Target, a 4-oxalocrotonate tautomerase from Lactonifactor: MPHIIVQMFPGRDEASKKELAEKLAGLTAETLGLSKSAVSVTVEEVAREEWKDRVYRKLLEDKNLLVPPGYEM

Starting design, a 73-residue minibinder: GEEEEEESEEELERRRELYRRLIERIAEVLKEFVEEQGETDYEFIAGPGGINVYPGLKVEIVDEELEELRKLQ

Modelled complex:
């Protein structure tokens, strides 16, 4: 069961965040051929001061993140 | 069984294409989202586990099948 975790800076309005979460859920279900009920989405606001520790540090733990532009699949 | 290995290889490639397609579609949604917010100076970093839109937005996909695909590289 796929889970989508969205992390973002605070300050965006709730309608925009909800719309994004709904688009991601529907898109994931459609692409993978699943029911929407099989996809969950979590939206978490992470303060700018916490971003390096909680989000950026994970990027560094993933190999090759020292070449961020053009790192595509 | 005797066909599982052949079907597994074809099924594995199909799943990789599905997840690659999913990443592309998520990237399109994220691009639209940040542009609707008025952002024009952003960097997009896609990896096997998710997409970062620097600064301040990350989408992570947590899925057991996606984890298996990463291990097979």
């Amino acid at each position: 069961m796929p889970h989508i975790i969205v992390q973002m800076f605070p300050g965006r309005d709730e309608a925009s965040k909800k719309e994004l979460a709904e688009k991601l859920a529907g898109l994931t279900a459609e692409t993978l051929g699943l029911s929407k009920s099989a996809v969950s989405v979590t939206v978490e606001e992470v303060a700018r001061e916490e971003w390096k520790d909680r989000v950026y540090r994970k990027l560094l733990e993933d190999k090759n993140l020292l070449v961020p532009p053009g790192y595509e699949m | 069984g005797e066909e599982e290995e052949e079907e597994s290889e074809e099924e594995l490639e199909r799943r990789r294409e599905l997840y690659r397609r999913l990443i592309e579609r998520i990237a399109e949604v994220l691009k639209e989202f940040v542009e609707e917010q008025g952002e024009t100076d952003y960097e997009f970093i896609a990896g096997p586990g998710g997409i970062n839109v620097y600064p301040g937005l990350k989408v992570e996909i947590v899925d057991e099948e996606l984890e298996e695909l990463r291990k097979l590289q």

The site had two adjoining parts. The target's first strand, H3 to M8, paired with the binder's third strand through backbone hydrogen bonds. Beside it, a target helix offered L20, L24, L27, T28, T31 and L32 to the binder's long first helix, with target R12 near one end. The target's C-terminal region flanked the paired strands.

Every structure and outcome here is a computed prediction, and none has been tested in the lab. A script chose mutations in the binder, and each candidate was compared with the baseline, the best design up to that point.

The first candidate combined R21N, E43L, P48F and L57E, and was predicted to destabilize the complex severely. No reliable binding arrangement emerged. In the baseline, binder R21 had rested against target T31 and binder L57 against target M8, while positions 43 and 48 made no lasting contact. Putting a charge beside a greasy methionine was a plausible cause, though any of these mutations could have contributed.

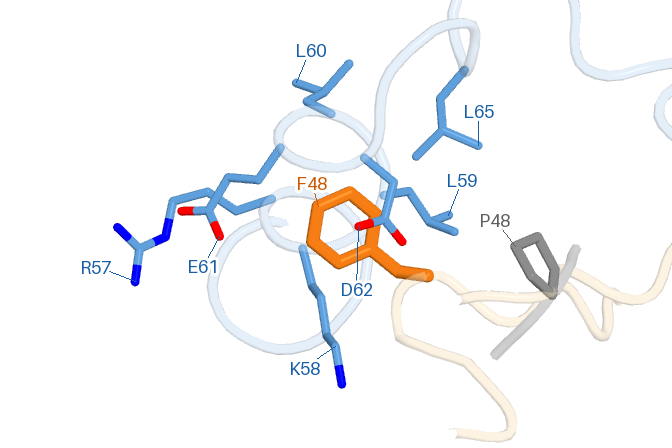
P48F laid onto the baseline pose near target R57 to D62 and L65, with the old side chain gray, the new one orange and target residues blue. The close-ups each come from a single predicted structure, whose polar contacts are dashed; a bond that most other predictions lack is treated as absent in the text.

Next, E4V with N52D was predicted to stabilize the complex, and the pair became part of the baseline. Position 4, near the binder's N-terminus, stayed clear of the target. On the second strand, N52 had leaned on target L59, whereas the aspartate only grazed L59 and P69. Binder V59 also lost touch with target L24, so the contacts did not explain the gain.

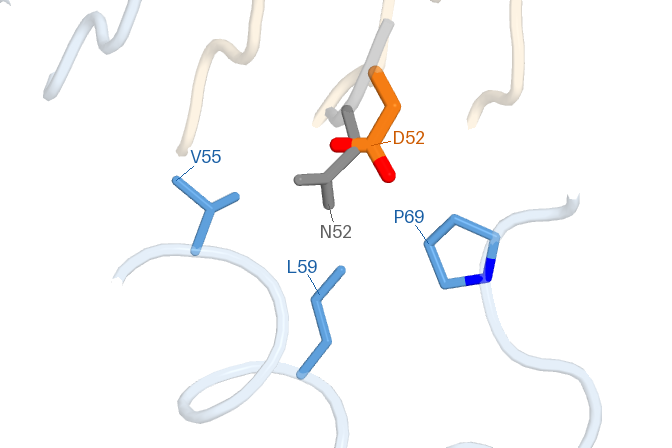
N52D beside target V55, L59 and P69.

V62L, on the third strand, left predicted stability essentially unchanged and was not kept. Leucine made the same backbone hydrogen bond to target H3 as valine and lay against the same side chains, H3 and I5. There seemed to be room for the extra carbon, but no reward for it.

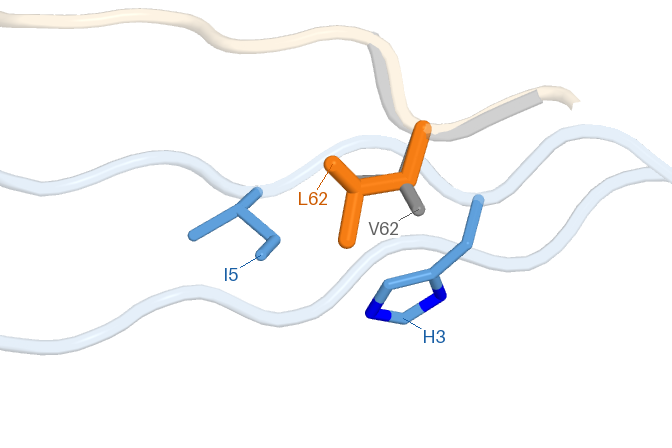
V62L with target H3 and I5.

G50Y, on the second strand, was predicted to stabilize the complex and was carried forward. Neither glycine nor tyrosine held a steady contact with the target, although binder V59 regained target L24. Glycine is flexible and forms strands poorly, while tyrosine suits them, so the benefit may have come from a firmer binder sheet.

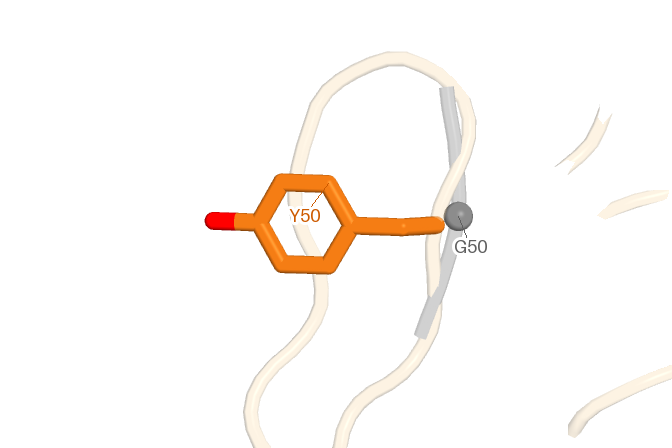
G50Y, with no target residue near enough to draw.

With Y19L, in the long helix, the prediction was a less stable complex, and tyrosine stayed. The ring had reached target L32 at the end of the hydrophobic patch, and leucine made no lasting contact. Being nonpolar was apparently not enough without the tyrosine's reach.

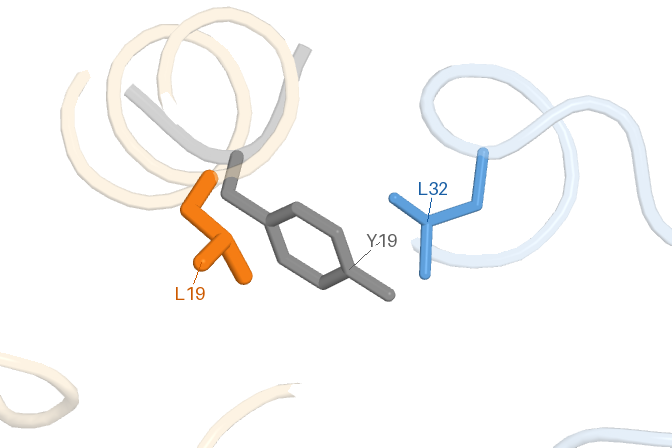
Y19L next to target L32.

K58L and R70L together were predicted to stabilize the complex, and both joined the baseline. On the third strand, L58 kept the lysine's backbone hydrogen bond to target Q7 and its contact with V55, and added target L59. Position 70, in the binder's second helix, remained off the interface. Binder I45 and Y54 also picked up target P69, and binder Y50 met target K63. Leucine's fit with a nonpolar surface was the likelier explanation, but it was not tested alone.

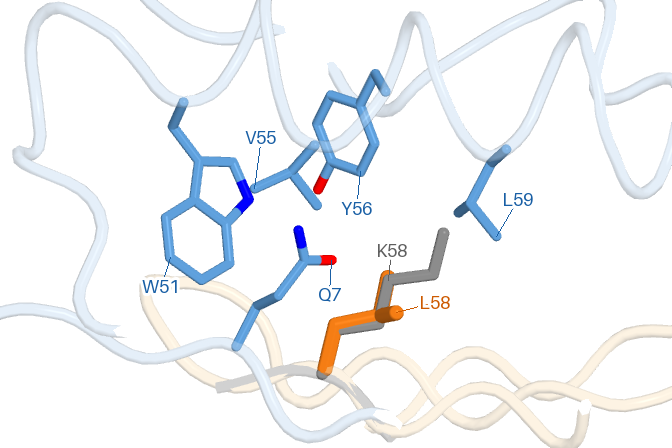
K58L among target Q7, W51, V55, Y56 and L59.

Pairing G47R with V62L made no appreciable difference to predicted stability, so the baseline stood. Position 47, on the first strand, did not engage the target in either form. L62 kept its backbone bond and lay against target H3 as well as I5, while binder I45 and Y54 slipped off target P69.

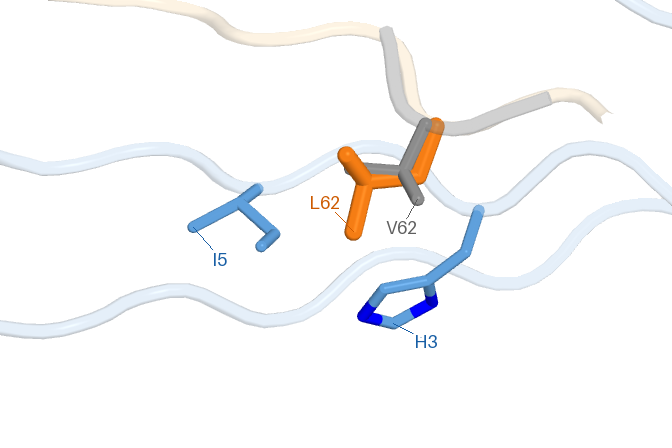
V62L alongside target H3 and I5.

A candidate carrying L18M, L22K, F33L and D52E was predicted to destabilize the complex greatly and was discarded. Binder L22 had nestled among target L27, T28, T31 and L32, and lysine retained only T31 and L32. At the helix's other end, L33 held target L20 and met K23 but lost the phenylalanine's contacts with M8, R12 and S16. M18 drifted free, and E52 traded a hydrogen bond with target Y56 for one with Y71. The whole binder shifted, probably because its helix had been disturbed at both ends of the patch.

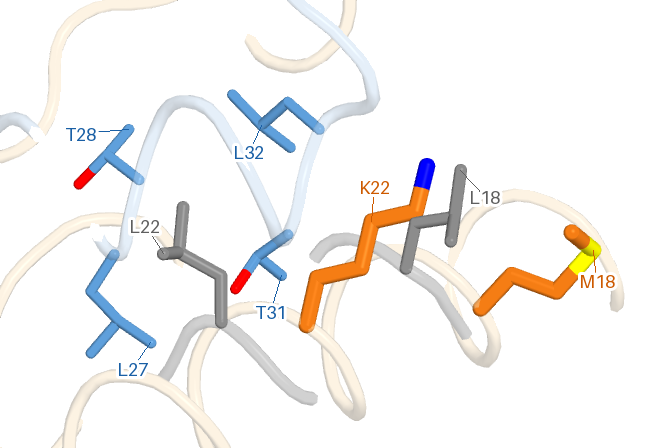
L22K and L18M facing target L27, T28, T31 and L32.

Predicted stability held level with E36K, which was set aside. The glutamate, late in the long helix, had no steady partner, and the lysine landed near target K23. Like charges repel, but water may have softened the effect at this edge of the interface.

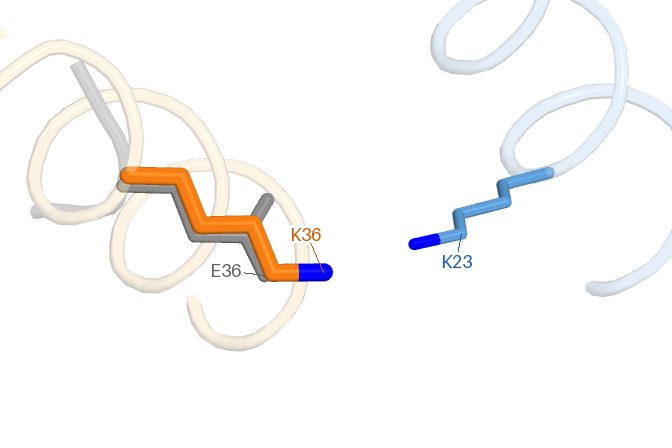
E36K near target K23.

L12I likewise had no real effect on predicted stability and was not adopted. Both isomers sat early in the long helix, away from the target. A hydrogen bond appeared between binder Q37 and target S16, with no evident benefit.

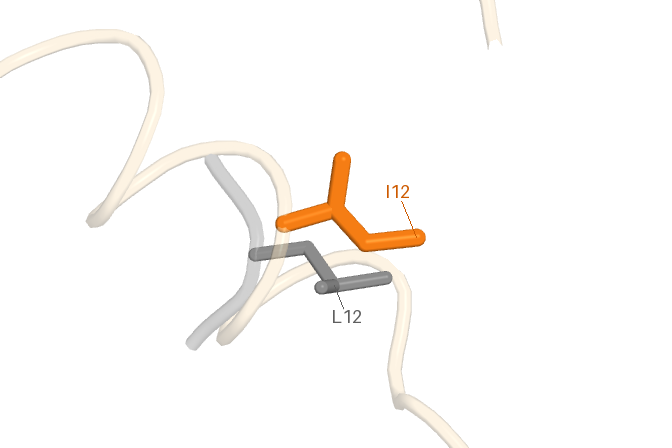
L12I, with no target residue within drawing range.

The combination of E60K and E67Y was predicted to be neutral, leaving the baseline in place. On the third strand, E60 had sat close to the similarly charged target D62. Lysine turned that repulsion into a salt bridge and preserved the backbone bond to target I5, while Y67, in the second helix, settled against target N64 and L65. However, binder I45, Y50 and D52 lost interactions with target P69, K63 and Y56, respectively, which may have offset any gain.

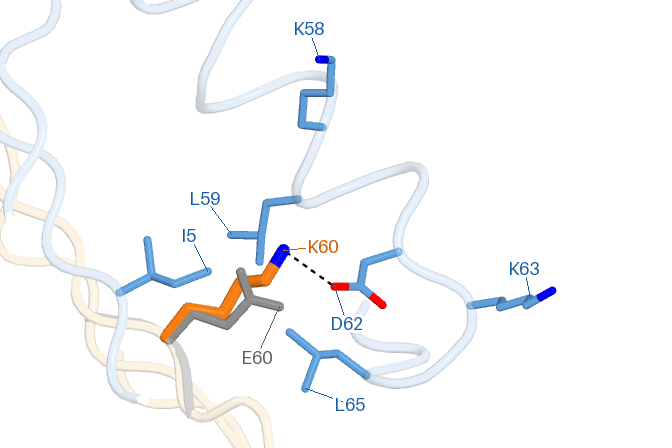
E60K with target I5, K58, L59, D62, K63 and L65.

Y19E was predicted to destabilize the complex and was dropped. Like leucine before it, glutamate failed to hold target L32, and binder L22 also lost target L27. Since a nonpolar and a charged replacement both fell short, the loss of the long aromatic side chain was the likely common cause.

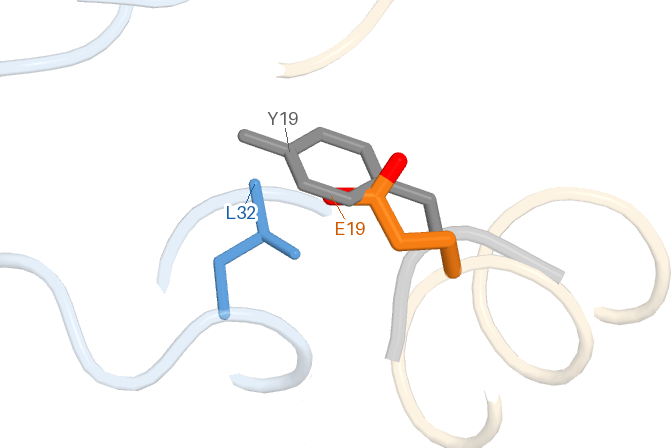
Y19E beside target L32.

L18A with F33H neither raised nor lowered predicted stability noticeably, and neither was retained. Alanine skimmed target T31 and L32 much as leucine had. Histidine gave up target M8 and S16 but stayed against R12 and L20, and formed a hydrogen bond to R12. A flat ring with a polar partner could apparently stand in for phenylalanine.

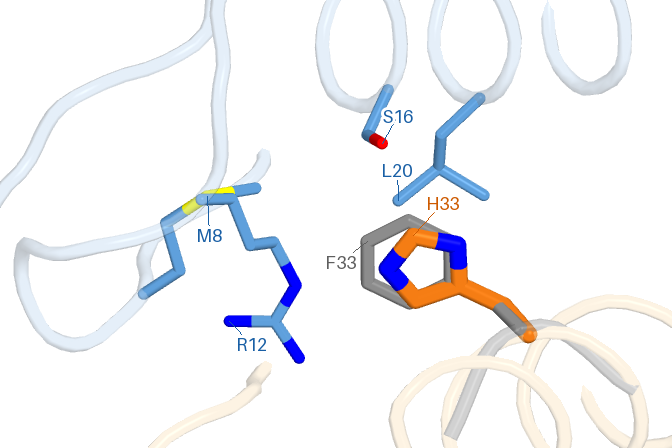
F33H amid target M8, R12, S16 and L20.

For P48A plus I61E, the prediction was a sharply destabilized complex with no dependable pose, so the baseline remained. Binder P48, in a loop, had only brushed target K63. Binder I61, on the third strand, had lain against target I4 and made a backbone hydrogen bond to K63. A carboxylate against that isoleucine would be costly to strip of water, making I61E the stronger suspect, although losing proline could also have loosened the loop.

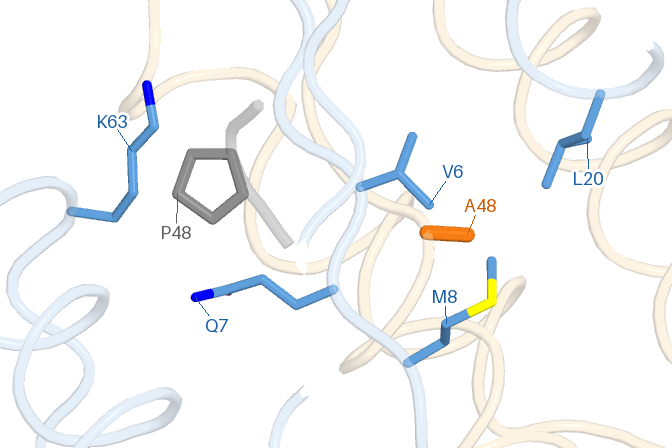
P48A laid onto the baseline pose, with target V6, Q7, M8, L20 and K63.

E39F, G47R, E60R and K71R were jointly predicted to stabilize the complex, and all entered the baseline. In the loop after the long helix, F39 replaced a salt bridge to target R12 with close packing against it, a pairing that suits aromatic rings and arginine. R60 kept the backbone bond to target I5 and ended the repulsion with D62, without forming a salt bridge. Positions 47 and 71 stayed off the target, and binder Q37 gained a hydrogen bond to target S16. No single mutation could be credited.

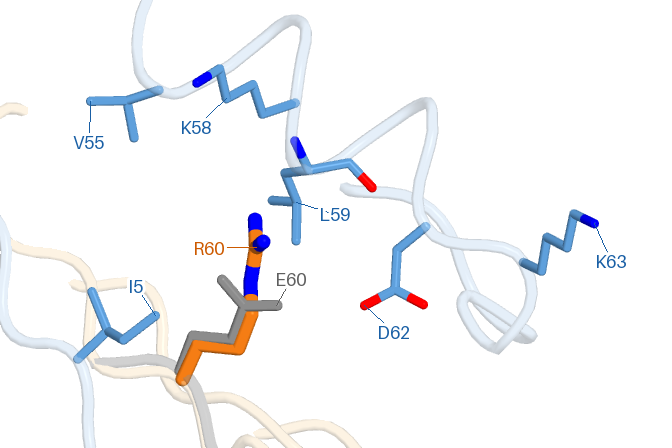
E60R near target I5, V55, K58, L59, D62 and K63.

Reverting position 39 through F39E, together with F44I, left predicted stability about where it was, and the baseline was kept. Glutamate made only glancing contact with target R12, while position 44, on the first strand, touched the target in neither form. Binder D52 recovered a hydrogen bond to target Y56. The result suggested that F39 was not essential to the preceding gain.

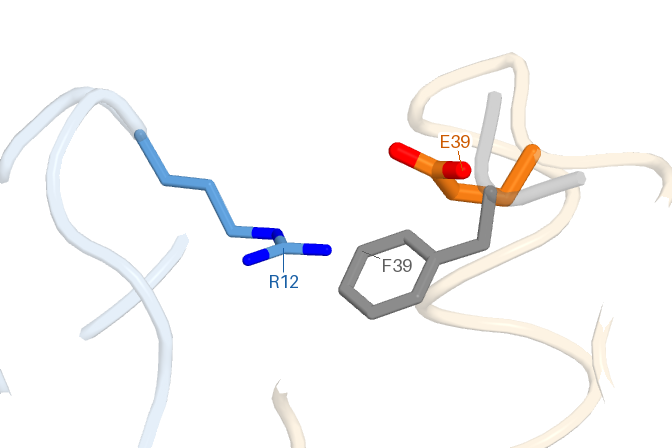
F39E next to target R12.

The set R21Y, L22M, I26H and L70Y was predicted to destabilize the complex and went no further. Y21 had a weaker hold on target T31 than arginine did, while M22 preserved the contacts with T28, T31 and L32. H26 remained against target L24, added L27 and formed a hydrogen bond to T28. Y70 reached target L66, but binder I61 lost target I4. A polar ring among leucines may have cost more than its hydrogen bond repaid, though the mutations could not be separated.

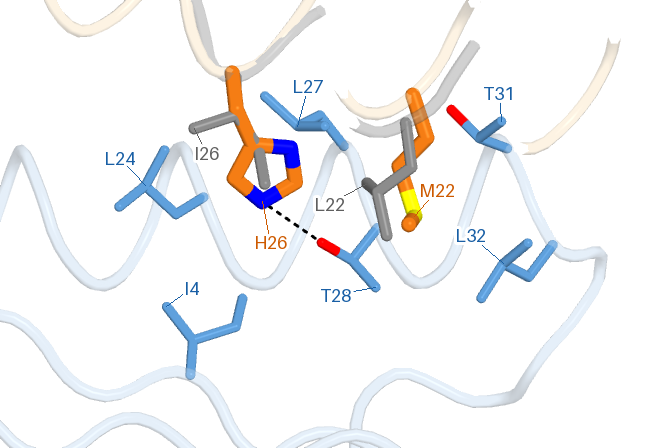
L22M and I26H with target I4, L24, L27, T28, T31 and L32.

A large drop in predicted stability followed L18Q, F33D, I45M and P55S, and none was kept. D33 formed a salt bridge with target R12 but lost M8 and S16, and brought a charge up against L20. In the loop before the third strand, serine largely surrendered proline's contact with target F9. Q18 gained a hydrogen bond to the backbone of target L32, and M45 stayed out of contact. Histidine had been tolerated at 33 despite also losing M8 and S16, so the charge, the missing ring or the accompanying mutations were more plausible culprits.

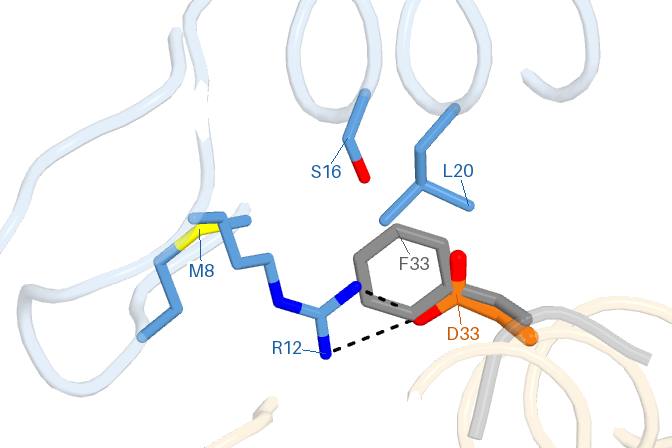
F33D among target M8, R12, S16 and L20.

F39M with Y54H was predicted to leave the complex about as stable as before and was not taken up. Methionine scarcely met target R12, whereas H54, on the second strand, found target Y71 and M73. Binder F33 meanwhile lost target M8 and S16, so the changes may simply have balanced out.

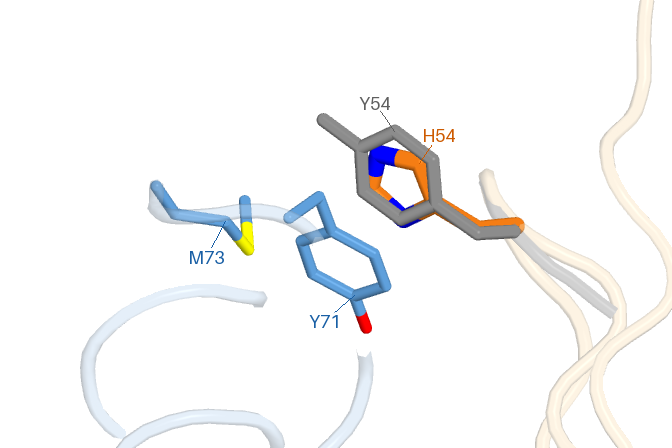
Y54H beside target Y71 and M73.

The best design overall carried E4V, E39F, G47R, G50Y, N52D, K58L, E60R, R70L and K71R. It was predicted to form a far more stable complex than the starting design, with a confidently modelled interface.

Final design: GEEVEEESEEELERRRELYRRLIERIAEVLKEFVEEQGFTDYEFIARPGYIDVYPGLLVRIVDEELEELLRLQ

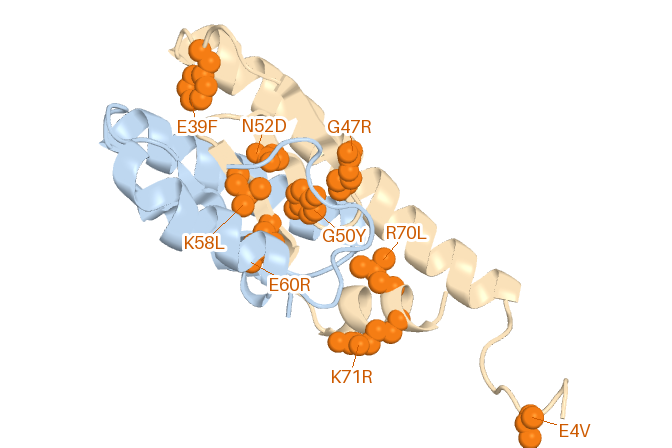
The final complex, with the target pale blue, the binder pale orange and side chains that differ from the start as orange spheres.

Against this target, the predictions favored a binder that paired a strand with the target's first strand and laid a helix over the neighboring hydrophobic patch. Binder positions 56, 58, 60 and 62 supplied backbone hydrogen bonds to target F9, Q7, I5 and H3. Between them, nonpolar L57, V59 and I61 covered target M8, V6 and I4. Leucine suited position 58, facing target V55 and L59, and either valine or leucine served at 62. A strand-friendly tyrosine was preferred to glycine at 50.

Along the helix, the clearest preference was for tyrosine at 19, long enough to reach target L32. With less direct evidence, the predictions favored nonpolar side chains at 22, 26, 29 and 30 over the target's leucines, and a ring at 33 between target R12 and L20. Binder R21 and R25 lined the rim at target T31 and E30, while positions 12, 36 and 39 appeared forgiving.

The main thing to avoid was charge on the hydrophobic faces. Every candidate that put one at 22, 33, 57 or 61 was predicted to be much less stable, although each carried other mutations too. A new salt bridge or hydrogen bond was no assurance of a gain, and the predictions favored keeping the nonpolar surface covered and the strands paired.